# Replacements in a nanobody against a ubiquitin-like domain-containing protein

The target was a ubiquitin-like domain-containing protein from Candidatus Rokubacteria bacterium.

Target sequence, possibly a single domain: METKHHVINIVVEVDGRNRHVRFETSPITGREIRERAGAPLTDDLTQLVHGKPSGGNIGLDDLVAIKDGDHFIALPTGTVS

Starting nanobody, numbered sequentially along the chain: QVQLVESGGGLVQAGGSLRLSCAASGRTSDIYVVGWFRQAPGKEREFVAAISWRAGDTYYADSVKGRFTISRDNAKNTVYLQMNSLKPEDTAVYYCAAVSTSTRGKITRGSYGYWGQGTQVTVSS

The two are predicted to dock like this:
């Protein structure tokens, strides 16, 4: 690992609160996003693009290409976002 | 804009080893993830292993964990798949594929926009 690294800051909405979560690598699993944000593993995880859900549910083992400023929402299964 | 060329395939006895190479050329700064897929006759193309281009994180299908190792040599723009303890069911055409840095969100098989021509691996019993 080089001494230079990139920090990717994302926002995950959990229980109506935005959590700022940092990663040094991408892609990242949906499991890791939930764990780092403090969301239950049983929640649906969905990316928000321009404030609207995009791409459907991100499963625990799905890889996600994250970029700085990306926004996700974690909701109990079956909750409309 | 990215070309991928696989090599290293061939015929090998069960229990043997092969090393596949995937040489990348063109706009290699656009590469985000390199993966290996395989397709046996009459079957869908399936994921084998992937490596993130810059960070070097590795991911494997359950069927190959412990037997296959993916690695990279950034100086040569080349990704390798070391296949040990080969079984007849590993017989397939192996494809190298890449995900562009422009990709966002969930990565699926459809996210791989660059594909090589494939290299045949045949494992005899």
């Amino acid at each position: 690992m080089e001494t230079k690294h990139h920090v990717i800051n994302i926002v995950v909405e959990v229980d109506g609160r935005n959590r700022h979560v940092r990663f040094e690598t991408s892609p990242i699993t949906g499991r890791e996003i939930r764990e780092r944000a403090g969301a239950p593993l049983t929640d649906d995880l969905t990316q928000l693009v321009h404030g609207k859900p995009s791409g459907g549910n991100i499963g625990l083992d799905d890889l996600v290409a994250i970029k700085d400023g990306d926004h996700f929402i974690a909701l109990p299964t079956g909750t409309v976002s | 804009q990215v070309q991928l060329v696989e090599s290293g395939g061939g015929l090998v006895q069960a229990g043997g080893s092969l090393r596949l190479s995937c040489a990348a050329s063109g706009r290699t700064s656009d590469i985000y993830v390199v993966g290996w897929f395989r397709q046996a006759p009459g079957k869908e193309r399936e994921f084998v292993a992937a490596i993130s281009w810059r960070a070097g994180d590795t991911y494997y299908a359950d069927s190959v964990k412990g037997r296959f190792t993916i690695s990279r040599d950034n100086a040569k723009n080349t990704v390798y798949l070391q296949m040990n303890s080969l079984k007849p069911e590993d017989t397939a055409v192996y494809y190298c594929a890449a995900v562009s840095t422009s990709t966002r969100g969930k990565i699926t098989r459809g996210s791989y926009g660059y594909w090589g021509q494939g290299t045949q691996v045949t494992v005899s019993s």

All structures, and the effect of every replacement, were computed predictions rather than measurements.

## R104E+I107W

Computed binding went down sharply with R104E+I107W, both in the binder's CDR3. Arg104 had rested against target Lys67, while Ile107 had touched target Pro27, Leu63 and Ala65 and shared a backbone hydrogen bond with Leu63. The mutant could not be placed reliably. Tryptophan may have been too bulky for that nonpolar patch, but the charge reversal could also have been responsible.

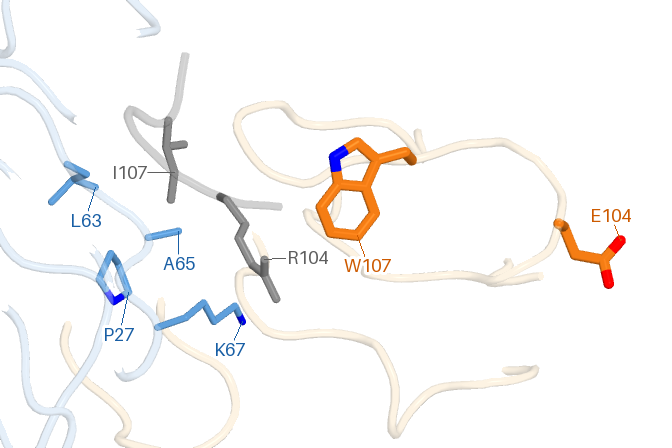
R104E+I107W overlaid on the earlier pose, with old side chains gray, new ones orange, and target Pro27, Leu63, Ala65 and Lys67 blue. These views use one predicted model apiece and draw its polar contacts as dashes; the discussion ignores those that don't recur across predictions.

## G105L

G105L, in CDR3, was predicted to destabilize the complex severely. Gly105 had formed a backbone-to-backbone hydrogen bond with target Ala65, and no dependable binding mode emerged with leucine. Glycine lets two backbones approach closely, so there may have been no room for a side chain.

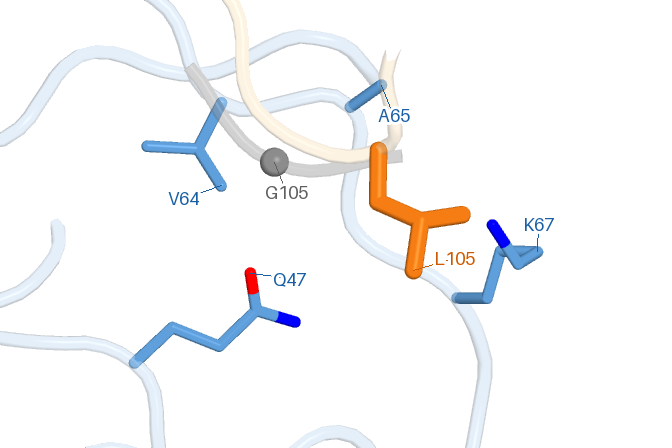
G105L beside target Gln47, Val64, Ala65 and Lys67.

## S52T+I107R

S52T+I107R brought a large predicted loss. Ser52 in CDR2 had only grazed target Ser26 and Pro27, whereas binder Ile107 had covered the nonpolar patch. The mutant's placement was uncertain. Burying a charged arginine there seemed the likelier problem, although neither replacement was tested alone.

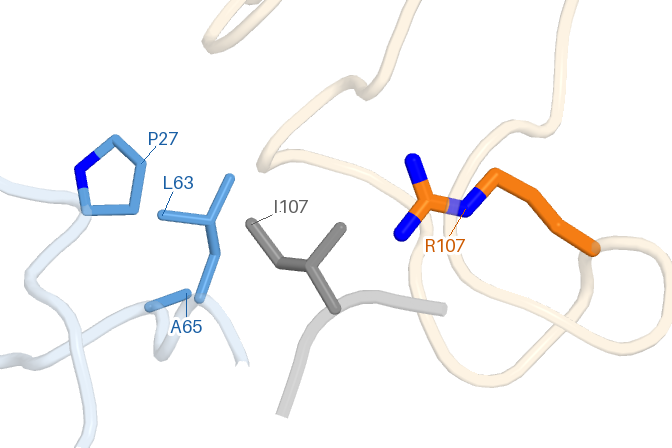
I107R overlaid on the earlier pose, with target Pro27, Leu63 and Ala65.

## K106P

Predicted binding was greatly reduced by K106P in CDR3. Lys106 had made a salt bridge with target Asp62 and a hydrogen bond to the backbone of target Asn57. Proline offers neither the charge nor the donor and also restricts the backbone, which could explain why no convincing complex was found.

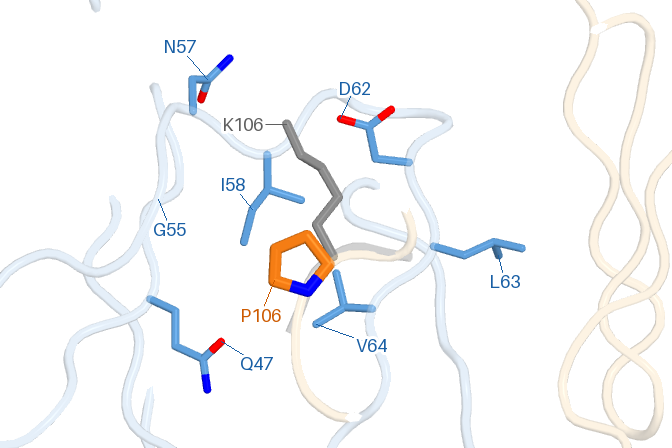
K106P near target Asn57, Ile58, Asp62 and Leu63.

## R109M

R109M, in CDR3, was predicted to be helpful, and this mutant became the best design so far. Neither arginine nor methionine kept a lasting contact with the target. Nearby, however, binder Arg104 gained a salt bridge with target Asp70, and binder Lys106 settled against target Ile58. The benefit was presumably indirect, perhaps through the loop's shape.

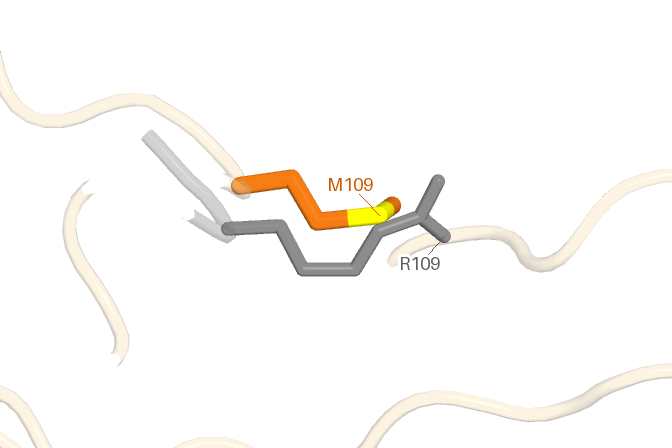
R109M, with no target residue close enough to be drawn.

## Y32L+K106Y

Adding Y32L+K106Y to the R109M design sent computed binding far down. In CDR1, Leu32 still touched target Ser26 and Pro27, but lacked tyrosine's hydrogen bond to Ser26 and its contact with Ala65. Binder Tyr106 traded the salt bridge with target Asp62 for a hydrogen bond and lost target Asn57 and Ile58. Binder Ala55 picked up contact with target Thr25. Losing the charge pair was a plausible cause, though the two replacements were not separated here.

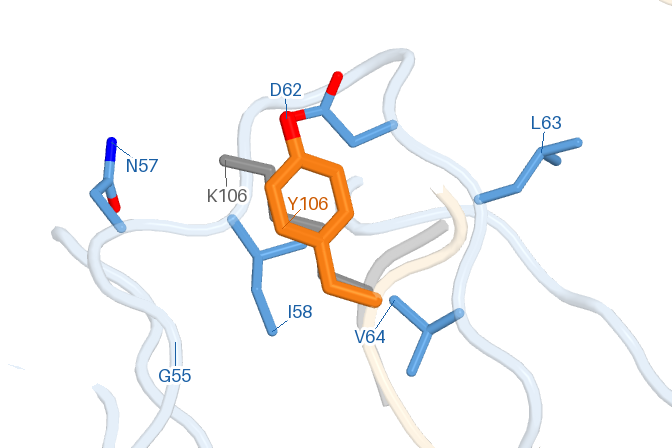
K106Y with target Asn57, Ile58, Asp62 and Leu63.

## Y32A+R104N

Y32A+R104N gave a predicted gain, and both replacements joined R109M in the best design so far. Binder Ala32 kept none of tyrosine's steady contacts. Binder Asn104 stayed against target Lys67, exchanged the salt bridge with Asp70 for a hydrogen bond, and added another to the backbone of Ala65. Binder Ala55 also met target Thr25. A short amide may have suited these closely spaced polar partners, but the gain belonged to the pair.

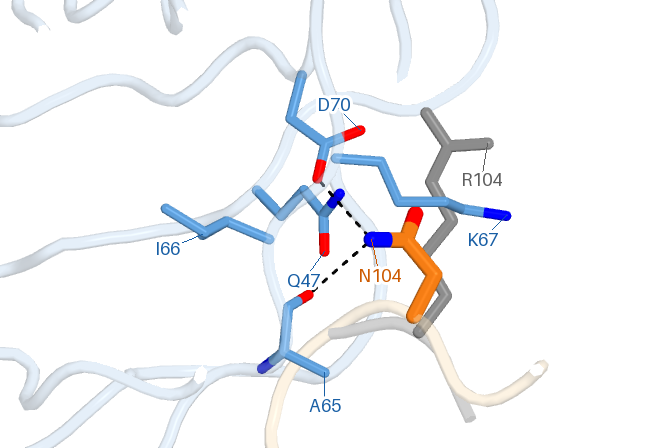
R104N among target Gln47, Ala65, Lys67 and Asp70.

## G105D

G105D was predicted to be very harmful. Where binder Gly105 had bonded to the backbone of target Ala65, the aspartate mutant had no trustworthy placement. A charged side chain thus fared as poorly as leucine, suggesting a limit of space or backbone geometry.

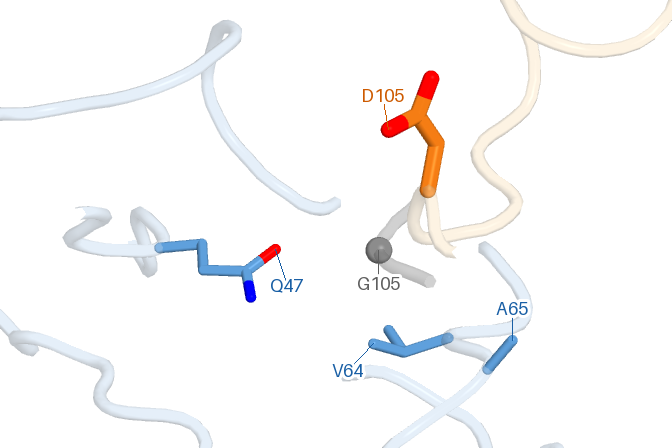
G105D next to target Gln47, Val64 and Ala65.

## V33Y

With V33Y in CDR1, computed binding dropped steeply. Valine and tyrosine both lay against target Pro27, so the contacts did not explain the result. The larger ring may have crowded the neighboring binder loops.

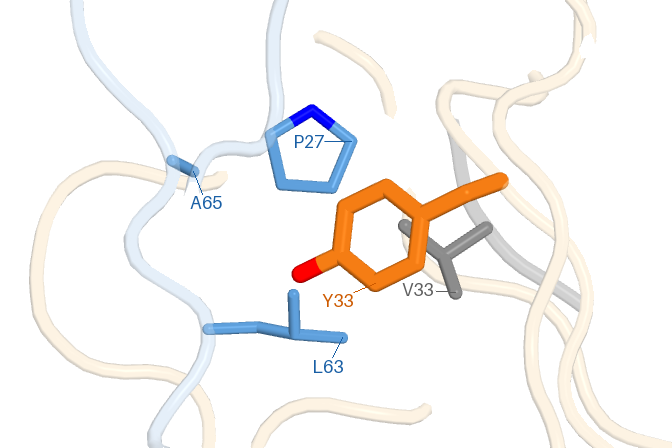
V33Y with target Pro27, Leu63 and Ala65.

## G105M

A large predicted loss followed G105M. No reliable complex remained in which to look for glycine's backbone bond to target Ala65. Methionine is unbranched and flexible, so even an adaptable side chain appeared not to fit.

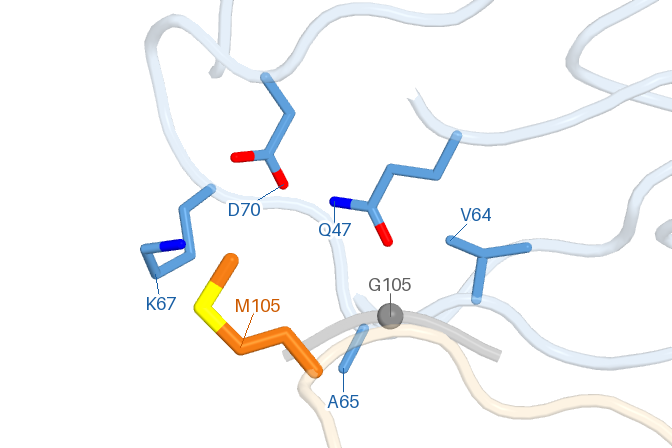
G105M near target Gln47, Val64, Ala65, Lys67 and Asp70.

## Y59R+G105D

Y59R+G105D was predicted to destabilize the complex strongly. Tyr59 in CDR2 had leaned on target Thr29 and Leu63 and hydrogen-bonded to the backbone of Pro27; the mutant's binding mode was unresolved. Because G105D alone had already done similar damage, little could be learned about Arg59.

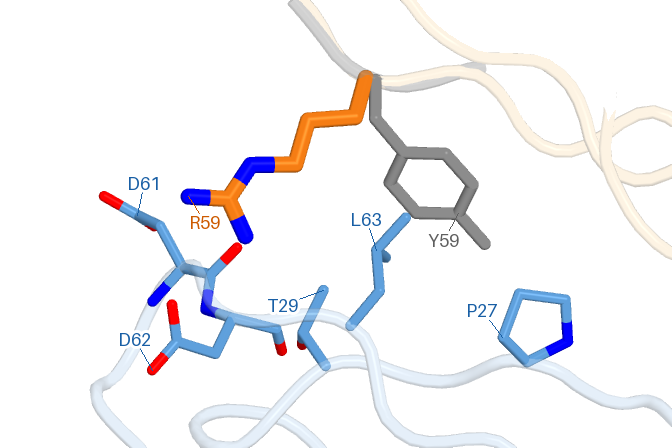
Y59R overlaid on the earlier pose, with target Pro27, Thr29 and Leu63.

## S102D+I107V

Predicted binding was reduced with S102D+I107V, both in CDR3. Binder position 102 only brushed target Lys67 before and after. Val107 kept its contact and backbone bond with target Leu63 but no longer reached Pro27 or Ala65, and binder Tyr59 lost its hydrogen bond to target Pro27. Valine, one carbon smaller, probably filled the patch less well, although the new aspartate may have contributed.

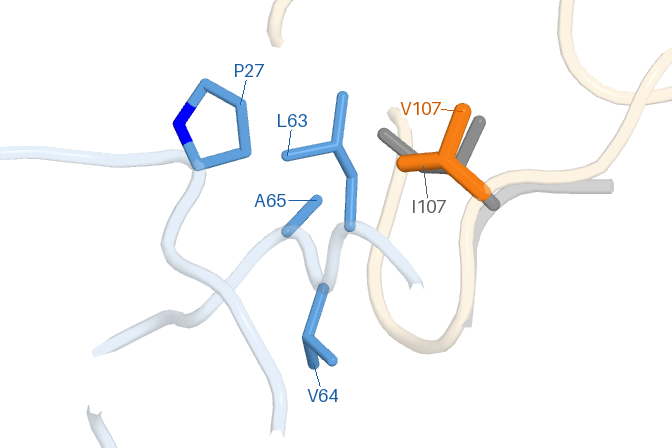
I107V beside target Pro27, Leu63, Val64 and Ala65.

## G105N

Computed binding fell a long way with G105N. The mutant could not be positioned with confidence, leaving no evidence of the backbone bond to target Ala65. Nonpolar, charged and neutral polar side chains had now behaved alike, pointing to a need for glycine's small size or its unusual backbone angles.

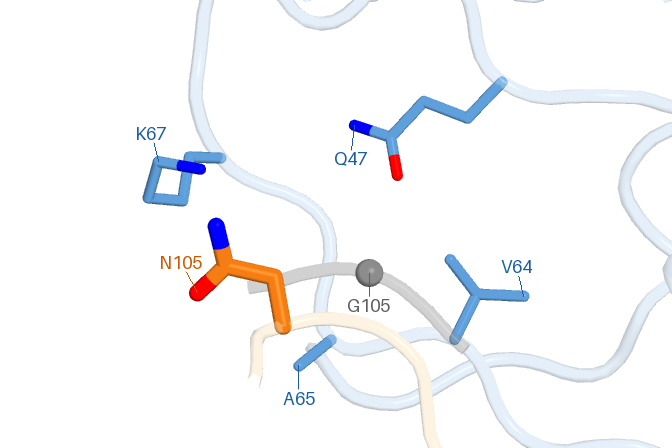
G105N with target Gln47, Val64, Ala65 and Lys67.

## A32L

A32L improved predicted binding and was carried forward with R104N and R109M as the best design so far. Alanine at this CDR1 position had made no lasting contact, whereas leucine reached target Ser26, Pro27 and Ala65. It covered the same residues as the original tyrosine without a hydrogen bond, suggesting that nonpolar packing sufficed. This also cast suspicion on K106Y in the earlier Y32L+K106Y mutant, though the background differed.

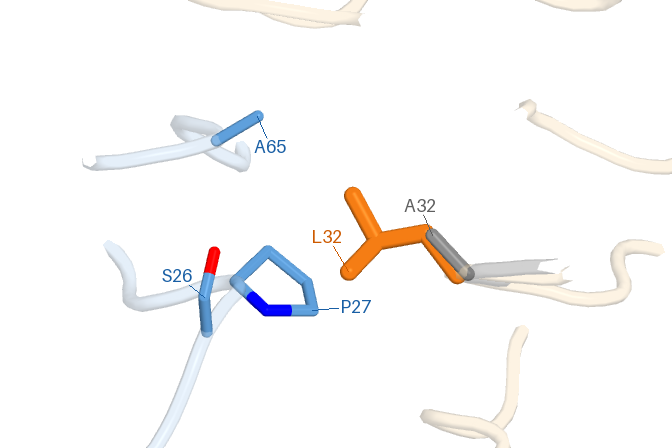
A32L beside target Ser26, Pro27 and Ala65.

## L32V

L32V was predicted to be highly harmful. Binder Val32 retained target Pro27 but lost Ser26 and Ala65. Shorter reach was probably only part of the reason, since the still smaller alanine had served in an earlier best design. Valine's branching next to the backbone may also have disturbed CDR1.

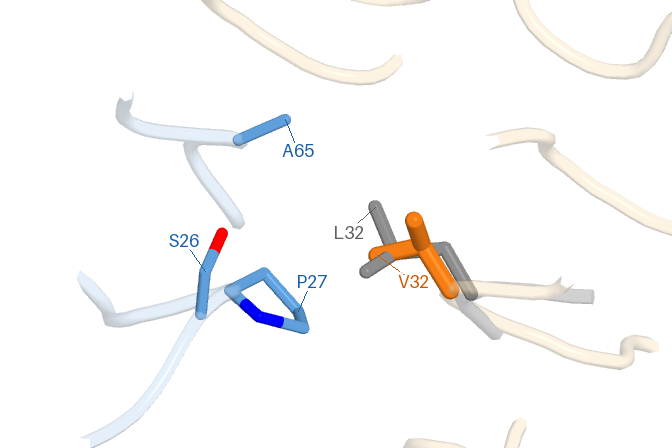
L32V beside target Ser26, Pro27 and Ala65.

## Y59G

Y59G, in CDR2, produced a predicted loss. Removing the ring ended its contacts with target Thr29 and Leu63. Binder Leu32 also lost target Ser26, binder Ile107 lost target Ala65, and binder Asp57 came close to the similarly charged target Glu32. The tyrosine seemed to brace the interface beyond its own contacts.

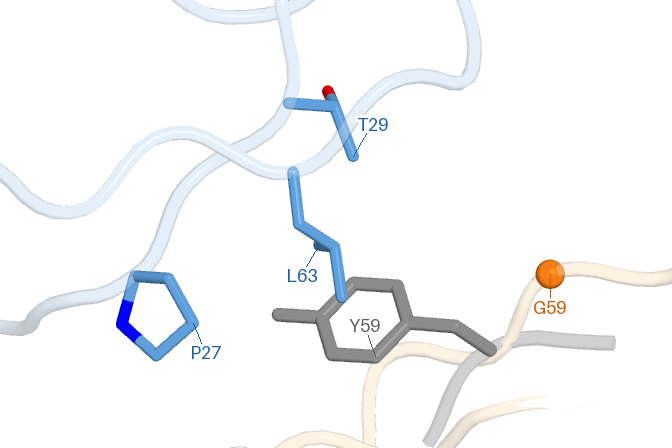
Y59G near target Pro27, Thr29 and Leu63.

## N104D

Predicted binding was essentially unchanged by N104D in CDR3, and Asn104 was kept. Aspartate still lay against target Lys67, but gave up the hydrogen bonds to Ala65 and Asp70 and put its negative charge near the latter. A new hydrogen bond to target Gln47, and contact between binder Thr103 and target Ala65, may have offset those costs.

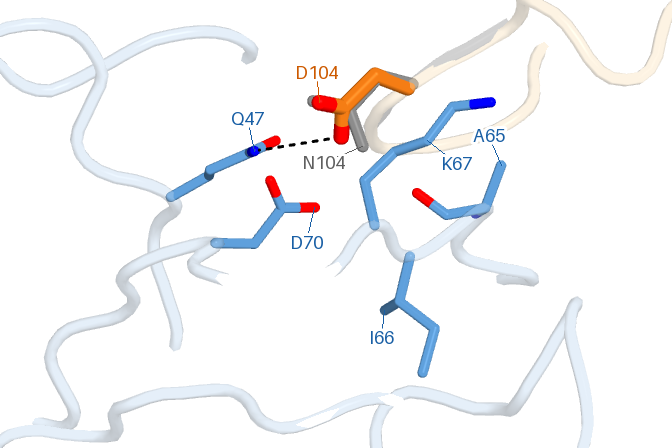
N104D among target Gln47, Ala65, Lys67 and Asp70.

## D57S

D57S, in CDR2, was predicted to be harmless but offered no clear advantage and was not carried forward. Binder Asp57 had only skimmed target Thr25, and serine made no persistent contact. This peripheral position apparently contributed little either way.

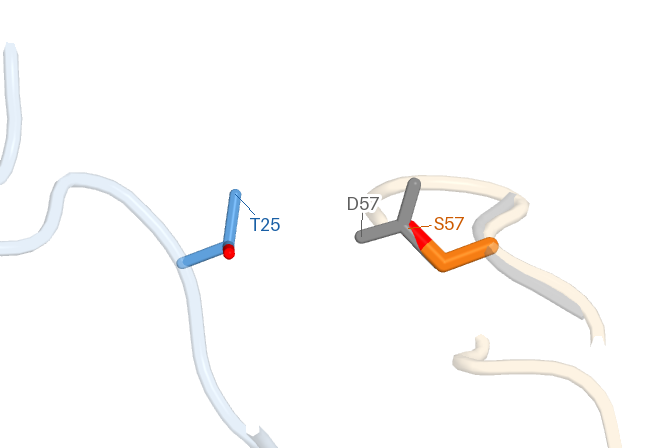
D57S near target Thr25.

## K106F

K106F caused a large predicted loss. Binder Lys106 had engaged target Asn57, Ile58 and Asp62; with phenylalanine, the nanobody shifted and the ring only grazed target Leu63 and Val64. As with proline and tyrosine, the missing positive charge was a likely factor beside the acidic Asp62.

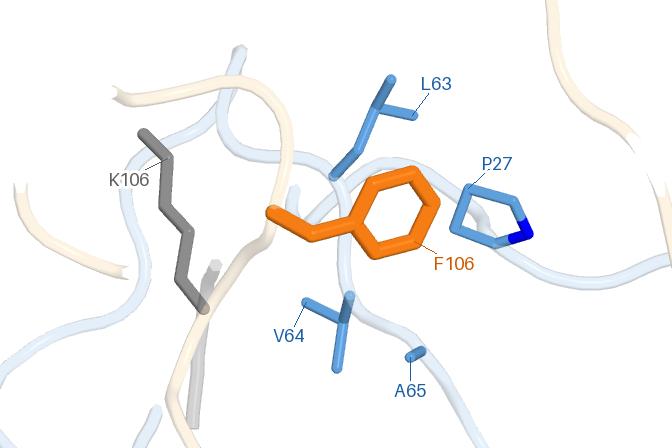
K106F with the old binder overlaid on the new pose, showing target Pro27, Leu63, Val64 and Ala65.

## The final design: Y32L+R104N+R109M

The best design overall carried Y32L+R104N+R109M. Its predicted binding was greatly improved over the starting nanobody, and its interface was modelled with confidence.

Final sequence: QVQLVESGGGLVQAGGSLRLSCAASGRTSDILVVGWFRQAPGKEREFVAAISWRAGDTYYADSVKGRFTISRDNAKNTVYLQMNSLKPEDTAVYYCAAVSTSTNGKITMGSYGYWGQGTQVTVSS

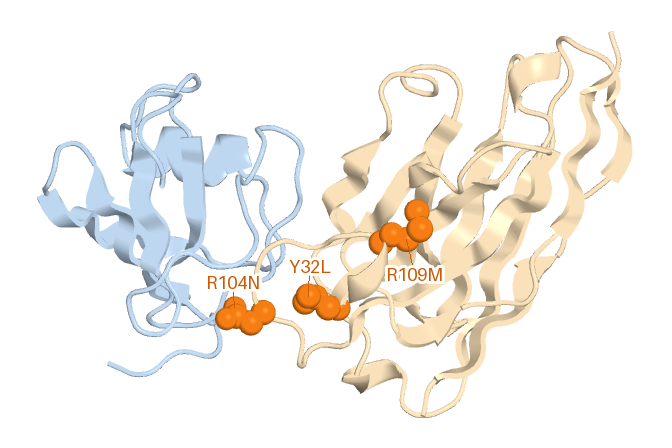
The whole final complex, with the target pale blue, the binder pale orange, and side chains that differ from the start as orange spheres.

## What the predictions favored

The predictions favored a CDR3 whose backbone paired with target Ala65 and Leu63 through binder positions 105 and 107. They preferred glycine at 105, lysine at 106 for the salt bridge with target Asp62, and isoleucine at 107 to cover target Pro27, Leu63 and Ala65. Binder position 104 was more permissive, with the short polar asparagine and aspartate performing similarly beside target Lys67.

Around that core, the favored binder residues were leucine at 32 across target Ser26, Pro27 and Ala65, a compact valine at 33 against target Pro27, and tyrosine at 59 over target Thr29 and Leu63. Methionine at 109 was preferred to arginine despite making no steady contact.

The predictions argued against adding a side chain at binder position 105, putting proline or an aromatic ring at 106, using valine at 32 or tyrosine at 33, and stripping the ring from 59. Larger, smaller and charged residues at 107 also looked unfavorable, although each was tested only alongside another replacement.